User: The target is a phosphoglycolate phosphatase from unclassified Desulfobacterales, possibly just one domain of it.

Target sequence: MKDIKVVVFDCDGVLFNTDRANRAYYNAVLRRLGKPEITAEQFAFVHMHAVAVSMRYLFPDDLEHQAAERFRREMDYRPFVQEMEMEPGLIPLLSRLRPRYKTAIATNRTDTMDTVIKAHGLTDYFDLVICARDVVNPKPHPEPLQKILTYFHTDPRQTVYVGDSDVDARTAEGAGVFFVAYKNAALSADYHLNRMEDLEAILNGTPMHAD

Starting minibinder: MTDLQEFDKKLLDLMFKYADAASTREEYEEEEYNLFKFYIKYKAGELTKEEALEKMDEKAEEIIKER

Computed backbone of the complex, before any changes:
């Protein structure tokens, strides 16, 4: 990587371990509709997709889907925010990266990201947040990253996207942006990262691998 | 790879290739569901796996032509 200027992060599985919070969230909806608790396979799907298609997947019957969506929109999200666990070393990393690097979030979360950022003290650590509601085409389409590139007036080859899923990998590929896979050795990526604190060394240490 | 993973990979491939056909977020979500529902039909026994995958391709081509 050469002359990186912008670092973009996914939220779920990258900024936060959201497994417990998201399981509790979907299980509350499933339980309300008399359905079994979410399986590991179901959870893998909903973890990387926007809530709209996830709800269609979990509740394929039209009447059940309508009832589930009504209940979901009435739920208080605040208890689930409290169960989200910030990844170790994140805030020290962001403090070291800024202001040399611009920092942004690209997430398939629709309308909860502001609540998460405020509740966990991240308001001053990101220059831009692109949620699914901010785009026509969410991840895996490159539009979220393309909006970030346009906002910062920067080249795709000067941008790194940190993600944990195939959705993220495809988004980075479509935008021509370097991809760092976080805690997922199965992904095809330019780099693999297992600890947040190691990201800065990746950004500084490999300018000759940009092509 | 599980059947869900295979269908999800195909869904992602098709949405990546053809998503520019949508002009609103609501259109994007409806197109996504119109492709994904063939997995649901496969799981319900209405289609074979091969039929469902083929119908996803055919539906994606339809969406593009109608834009």
């Amino acid at each position: 990587m050469k002359d990186i200027k912008v670092v973009v992060f996914d939220c779920d599985g990258v900024l936060f371990n959201t497994d417990r919070a998201n399981r509790a969230y979907y299980n509350a909806v499933l339980r309300r509709l008399g359905k079994p608790e979410i399986t590991a396979e179901q959870f893998a799907f909903v973890h990387m997709h926007a809530v709209a298609v996830s709800m269609r997947y979990l509740f394929p019957d039209d009447l059940e889907h309508q009832a589930a969506e009504r209940f979901r929109r009435e739920m208080d999200y605040r208890p689930f925010v409290q169960e989200m666990e910030m990844e170790p070393g994140l805030i020290p990393l962001l403090s070291r990266l800024r202001p040399r690097y611009k920092t942004a979030i690209a997430t398939n979360r629709t309308d909860t990201m502001d609540t998460v950022i405020k509740a966990h003290g991240l308001t001053d650590y990101f220059d831009l947040v692109i949620c699914a509601r901010d785009v026509v085409n969410p991840k895996p389409h490159p539009e979220p990253l393309q909006k970030i590139l346009t906002y910062f007036h920067t080249d795709p080859r000067q941008t790194v996207y940190v993600g944990d899923s195939d959705v993220d990998a495809r988004t980075a590929e479509g935008a021509g942006v370097f991809f760092v896979a976080y805690k997922n050795a199965a992904l095809s990526a330019d780099y693999h990262l297992n600890r947040m604190e190691d990201l800065e060394a990746i950004l500084n240490g490999t300018p000759m691998h940009a092509d | 790879m599980t059947d869900l993973q295979e269908f999800d990979k195909k869904l992602l491939d098709l949405m990546f290739k053809y998503a520019d056909a949508a002009s609103t977020r609501e259109e994007y979500e409806e197109e996504e569901y119109n492709l994904f529902k063939f997995y649901i039909k496969y799981k319900a026994g209405e289609l074979t796996k091969e039929e469902a995958l083929e119908k996803m391709d055919e539906k994606a081509e339809e969406i593009i032509k109608e834009r």

What is the site like?

Advisor: It spans helices and loops, mixing hydrophobic and charged side chains. All structures and outcomes here are computed, not measured. The starting binder has no reliably predicted placement.

User: Round one changes the binder by D8→V/T24→K/E32→R. What happens?

Advisor: Predicted affinity falls. The variant also lacks a reliable placement, so contacts offer no explanation.

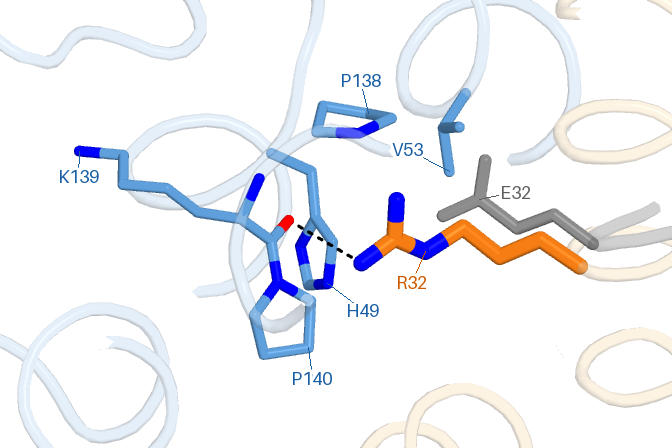
E32→R near target H49 and V53, with old side chains gray, new ones orange and target residues blue. Dashes in these pictures mark polar contacts in a single prediction; the text counts only contacts that most of the models share.

User: Back on the starting baseline, what about D13→N/F36→I/Y39→S?

Advisor: The calculation disfavors it, and the binder's position stays uncertain.

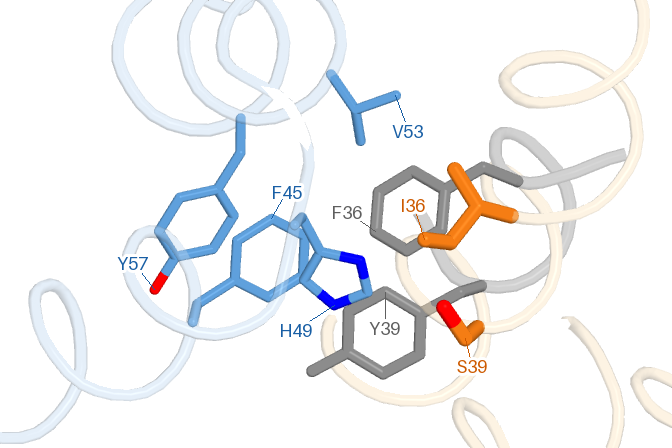
F36→I/Y39→S with target F45, V53 and Y57.

User: And Y33→F, which removes a hydroxyl from the second helix?

Advisor: Predicted affinity is about level, with placement still unresolved. The baseline stays.

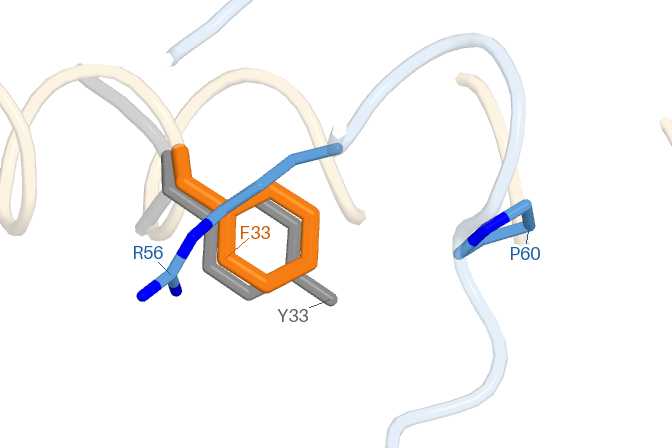
Y33→F with target R56 and P60.

User: How does L4→K/K9→W/T24→M fare?

Advisor: It is expected to be a weaker binder, again with no dependable contacts to interpret.

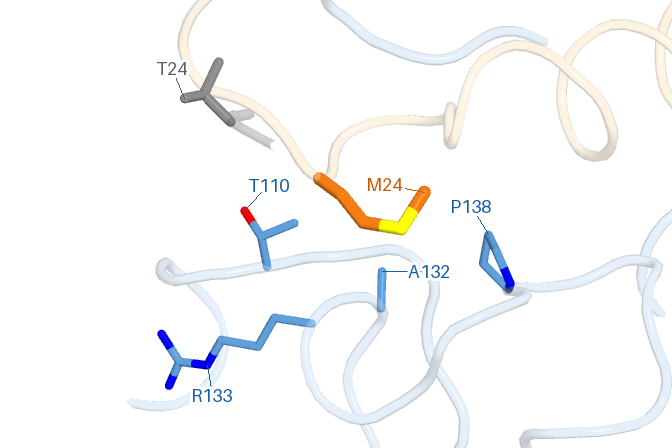
T24→M with target R133 and P138, the old binder overlaid on the new pose.

User: What about L12→R/D13→E/A19→Y/D20→N, in the first helix and following loop?

Advisor: That set is computed to be unfavorable, and no clear binding mode emerges.

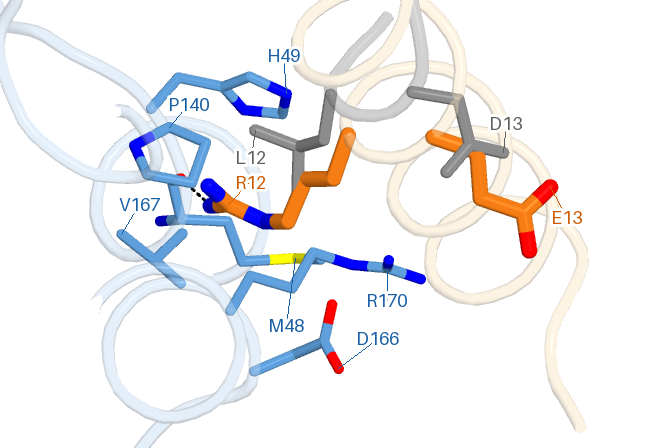
L12→R/D13→E with target D166, V167 and R170.

User: And L12→M/A22→V/E32→K?

Advisor: Predicted affinity drops, for reasons the uncertain structure cannot reveal. The start remains the baseline.

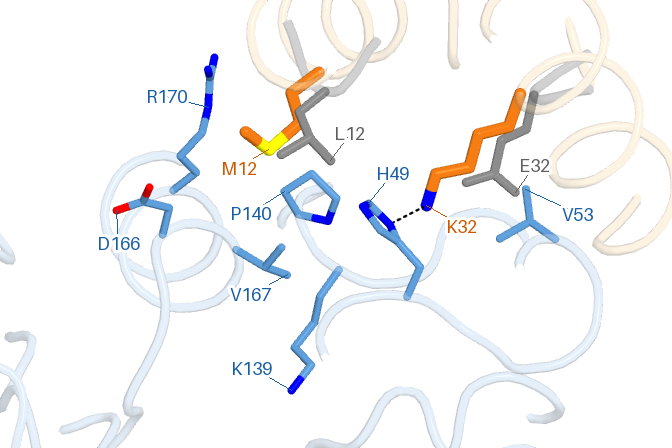
L12→M/E32→K with target H49, P140 and D166.

User: Next is F16→L/D20→G/I40→L, at positions with no established contacts.

Advisor: The calculation favors it, making it the baseline. The binder now has a credible placement: L16 rests against target H141, G20 grazes N137 and H141, and L40 meets P60. Glycine may let the binder's loop fit closer, but no change is tested alone.

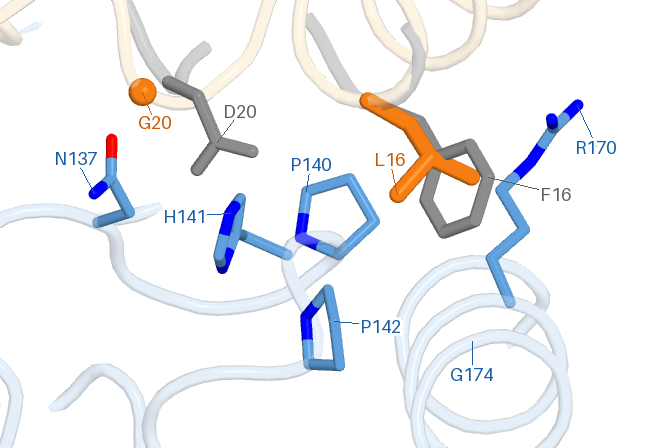
F16→L/D20→G with target N137, P140 and H141.

User: Binder A19 brushes target N137 and H141. What does A19→G do?

Advisor: Predicted affinity hardly moves, so the baseline keeps alanine. Glycine only skims N137, suggesting the methyl contributes little.

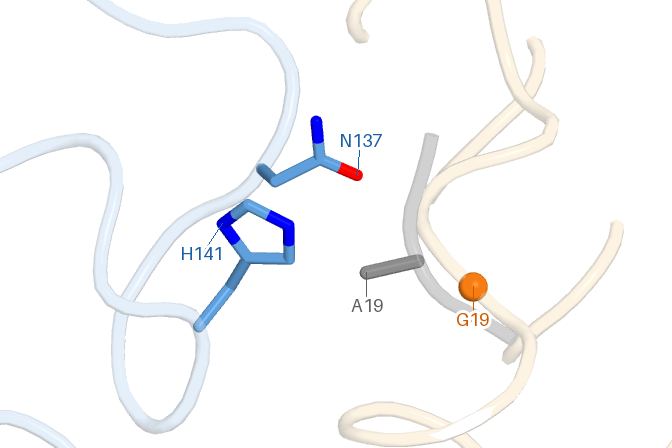
A19→G with target N137 and H141.

User: Binder R25, E29 and E32 lie against target P138, A52 and V53, respectively. What about R25→N/E29→R/E32→R?

Advisor: Predicted affinity falls sharply, and the defined placement disappears. Replacing acids with arginines near a face bearing target R56 may be costly, though losing binder R25 could also matter.

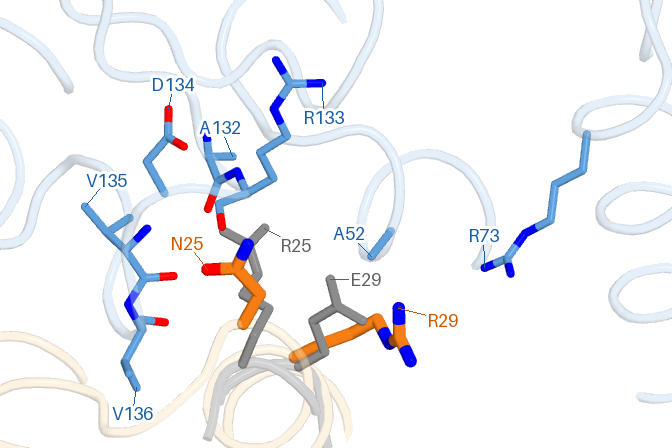
R25→N/E29→R with target A52 and R133, the variant overlaid on the earlier pose.

User: Consider L4→E/D8→W/L40→I. Binder L4 contacts target E41, F45 and Y57, D8 touches F45 and hydrogen-bonds to H49, and L40 contacts P60.

Advisor: This is computed to be unfavorable, so the baseline holds. E4 leaves the aromatic rings and sits near the like-charged target E41. W8 covers target M48, H49 and V167 without the hydrogen bond, while I40 keeps P60. Repulsion and the lost bond plausibly outweigh a new salt bridge from binder K43 to target E41.

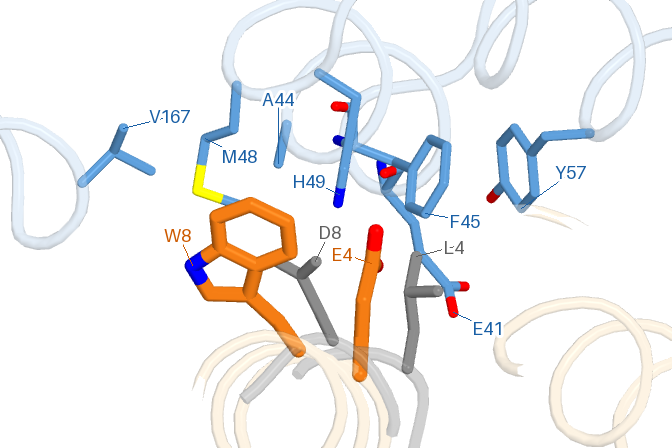
D8→W/L4→E with target E41, F45 and H49.

User: And L4→I/L11→Y/E32→V/Y33→R? Binder L4 has those same partners, L11 has no steady one, E32 touches target V53, and Y33 touches R56.

Advisor: A much weaker binder is expected, and it is dropped. Its placement becomes unreliable. Arginine might repel target R56, and valine removes an acid, but the cause is not isolated.

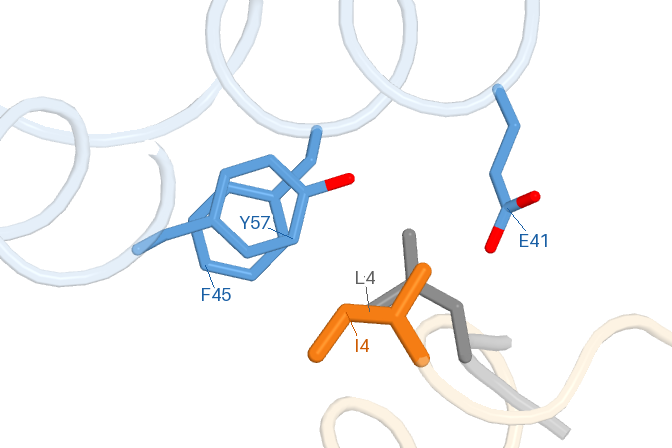
L4→I with target E41, F45 and Y57.

User: Now M15→Q/A19→G/Y28→W/F36→A. Binder M15 has no consistent partner, A19 brushes target N137 and H141, Y28 lies on N137 and P138, and F36 contacts F45, V53 and Y57.

Advisor: Predicted affinity rises, giving a new baseline. Q15 reaches target P140, W28 adds H141 to the tyrosine's partners, G19 grazes H141, and A36 retains only F45. Binder L12 gains target D166 and L16 gains P140, while L4 trades E41 and Y57 for A44. Better coverage of the target's proline-rich loop may explain it, though credit cannot be divided.

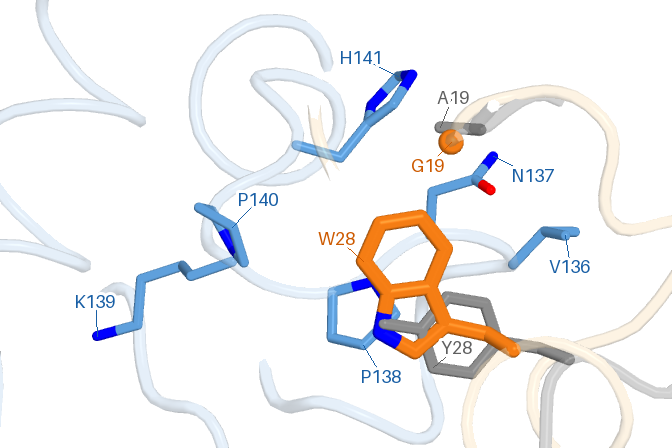
Y28→W/A19→G with target N137, P138 and H141.

User: Binder L4 now sits against target A44 and F45. What does L4→A do?

Advisor: The calculation strongly disfavors it, so leucine stays. Alanine makes no lasting target contact. This lone change suggests the hydrophobic patch needs a side chain long enough to reach it.

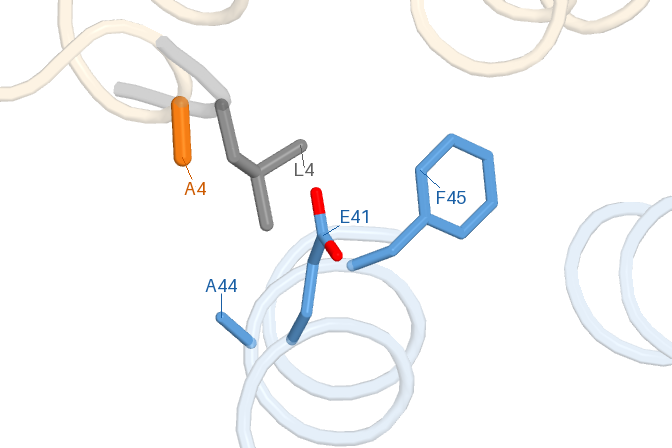
L4→A with target A44 and F45.

User: What about A22→L? That loop alanine lightly touches target V136 and N137.

Advisor: It is expected to be a stronger binder and becomes the baseline. L22 merely grazes V136, so its own contacts do not explain the gain. The effect may be indirect, as binder D8 now meets target M48.

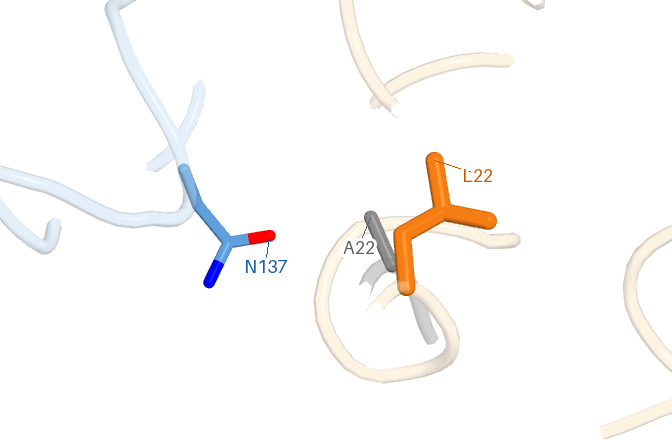
A22→L with target N137.

User: Binder D8 touches target M48 and hydrogen-bonds to H49. How does D8→H fare?

Advisor: It is computed to be favorable and carries forward. H8 lies against both residues and hydrogen-bonds to the backbone of M48, although binder E32 loses its bond to H49. Histidine probably suits this spot by combining a flat ring with a well-placed polar nitrogen. The earlier tryptophan, among other changes, packed here without such a bond.

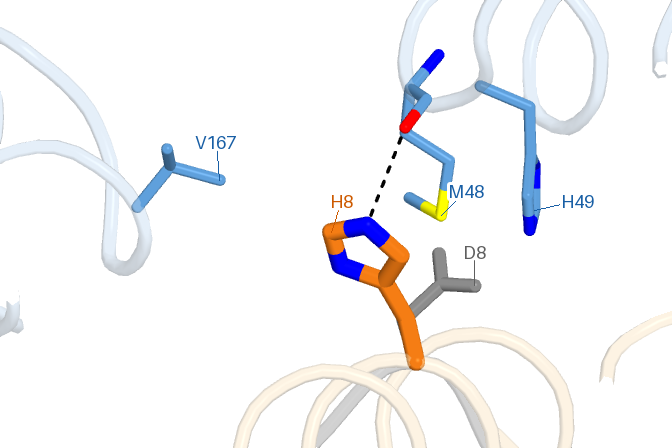
D8→H with target M48 and H49.

User: And T24→S/E29→D/Y33→F? Binder T24 skims target V136, E29 skims A50, A52 and V53, and Y33 lies on V53 and R56.

Advisor: Predicted affinity rises, and this becomes the baseline. S24 and F33 keep their predecessors' partners, while D29 settles against target A52. Binder R25 gains target P138, and binder K9 is no longer close to the like-charged target R170. The shorter acid may fit better, but these changes come together, and Y33→F was tested alone only without a reliable placement.

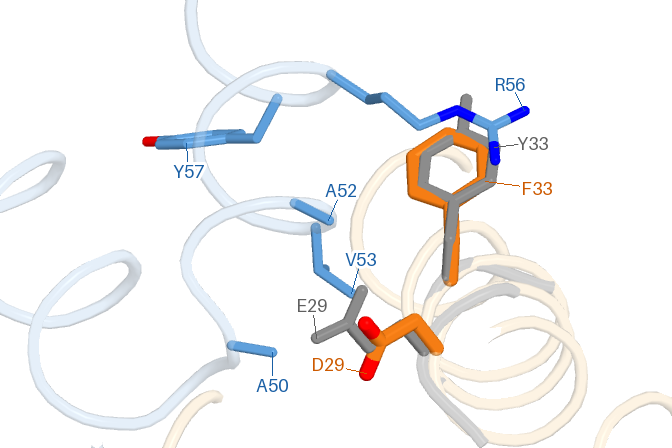
Y33→F/E29→D with target A52, V53 and R56.

User: Binder K43 forms a salt bridge with target E41. What does K43→R do?

Advisor: Predicted affinity is essentially unchanged, so the baseline keeps lysine. Arginine preserves the bridge, suggesting either positive side chain serves, though binder E30 loses its bridge to target R56.

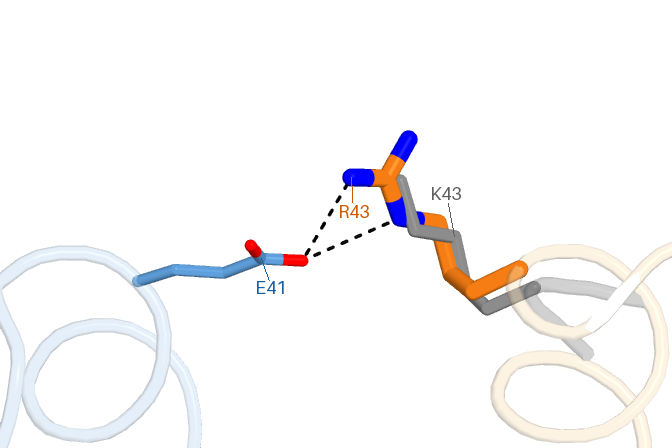
K43→R with target E41.

User: Which design is best overall?

Advisor: The baseline that took on T24→S/E29→D/Y33→F. It is expected to bind far more strongly than the start, with a confidently predicted interface.

Final sequence: MTDLQEFHKKLLDLQLKYGGALSSREEWDEEEFNLAKFYLKYKAGELTKEEALEKMDEKAEEIIKER

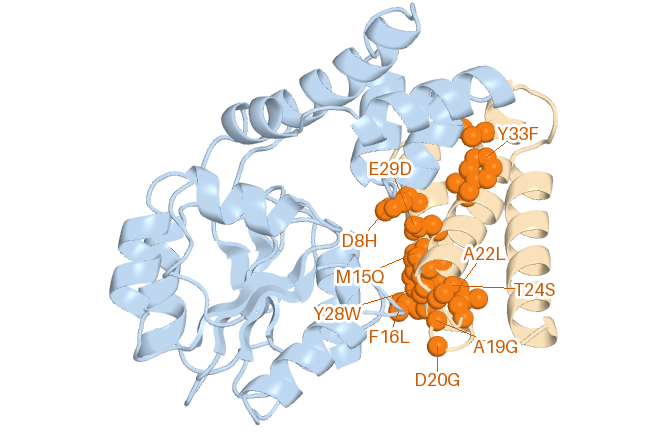
The final complex, with target pale blue, binder pale orange and side chains differing from the start as orange spheres.

User: What does this target want from a binder?

Advisor: The predictions most clearly favor leucine over alanine at binder position 4, against target A44, F45 and M48, and histidine at 8, bonding to M48's backbone. Leucine at 22 is also favored, for unclear reasons.

Other preferences are inferred from the final model and grouped changes. Binder L12, Q15 and L16 cover target P140, while W28, R25 and G20 engage the N137–P138 stretch. Hydrophobic F33, Y39 and L40 cover the target's F45, V53 and Y57 face. Binder D29 meets target A52, and E32 bonds to A50's backbone. Opposite charges pair binder K9 with target D166, D13 with R170, E30 with R56, and K43 with E41.

The predictions argue against truncating binder L4 and, less certainly, against an acid there or positive charges at binder positions 29, 32 and 33.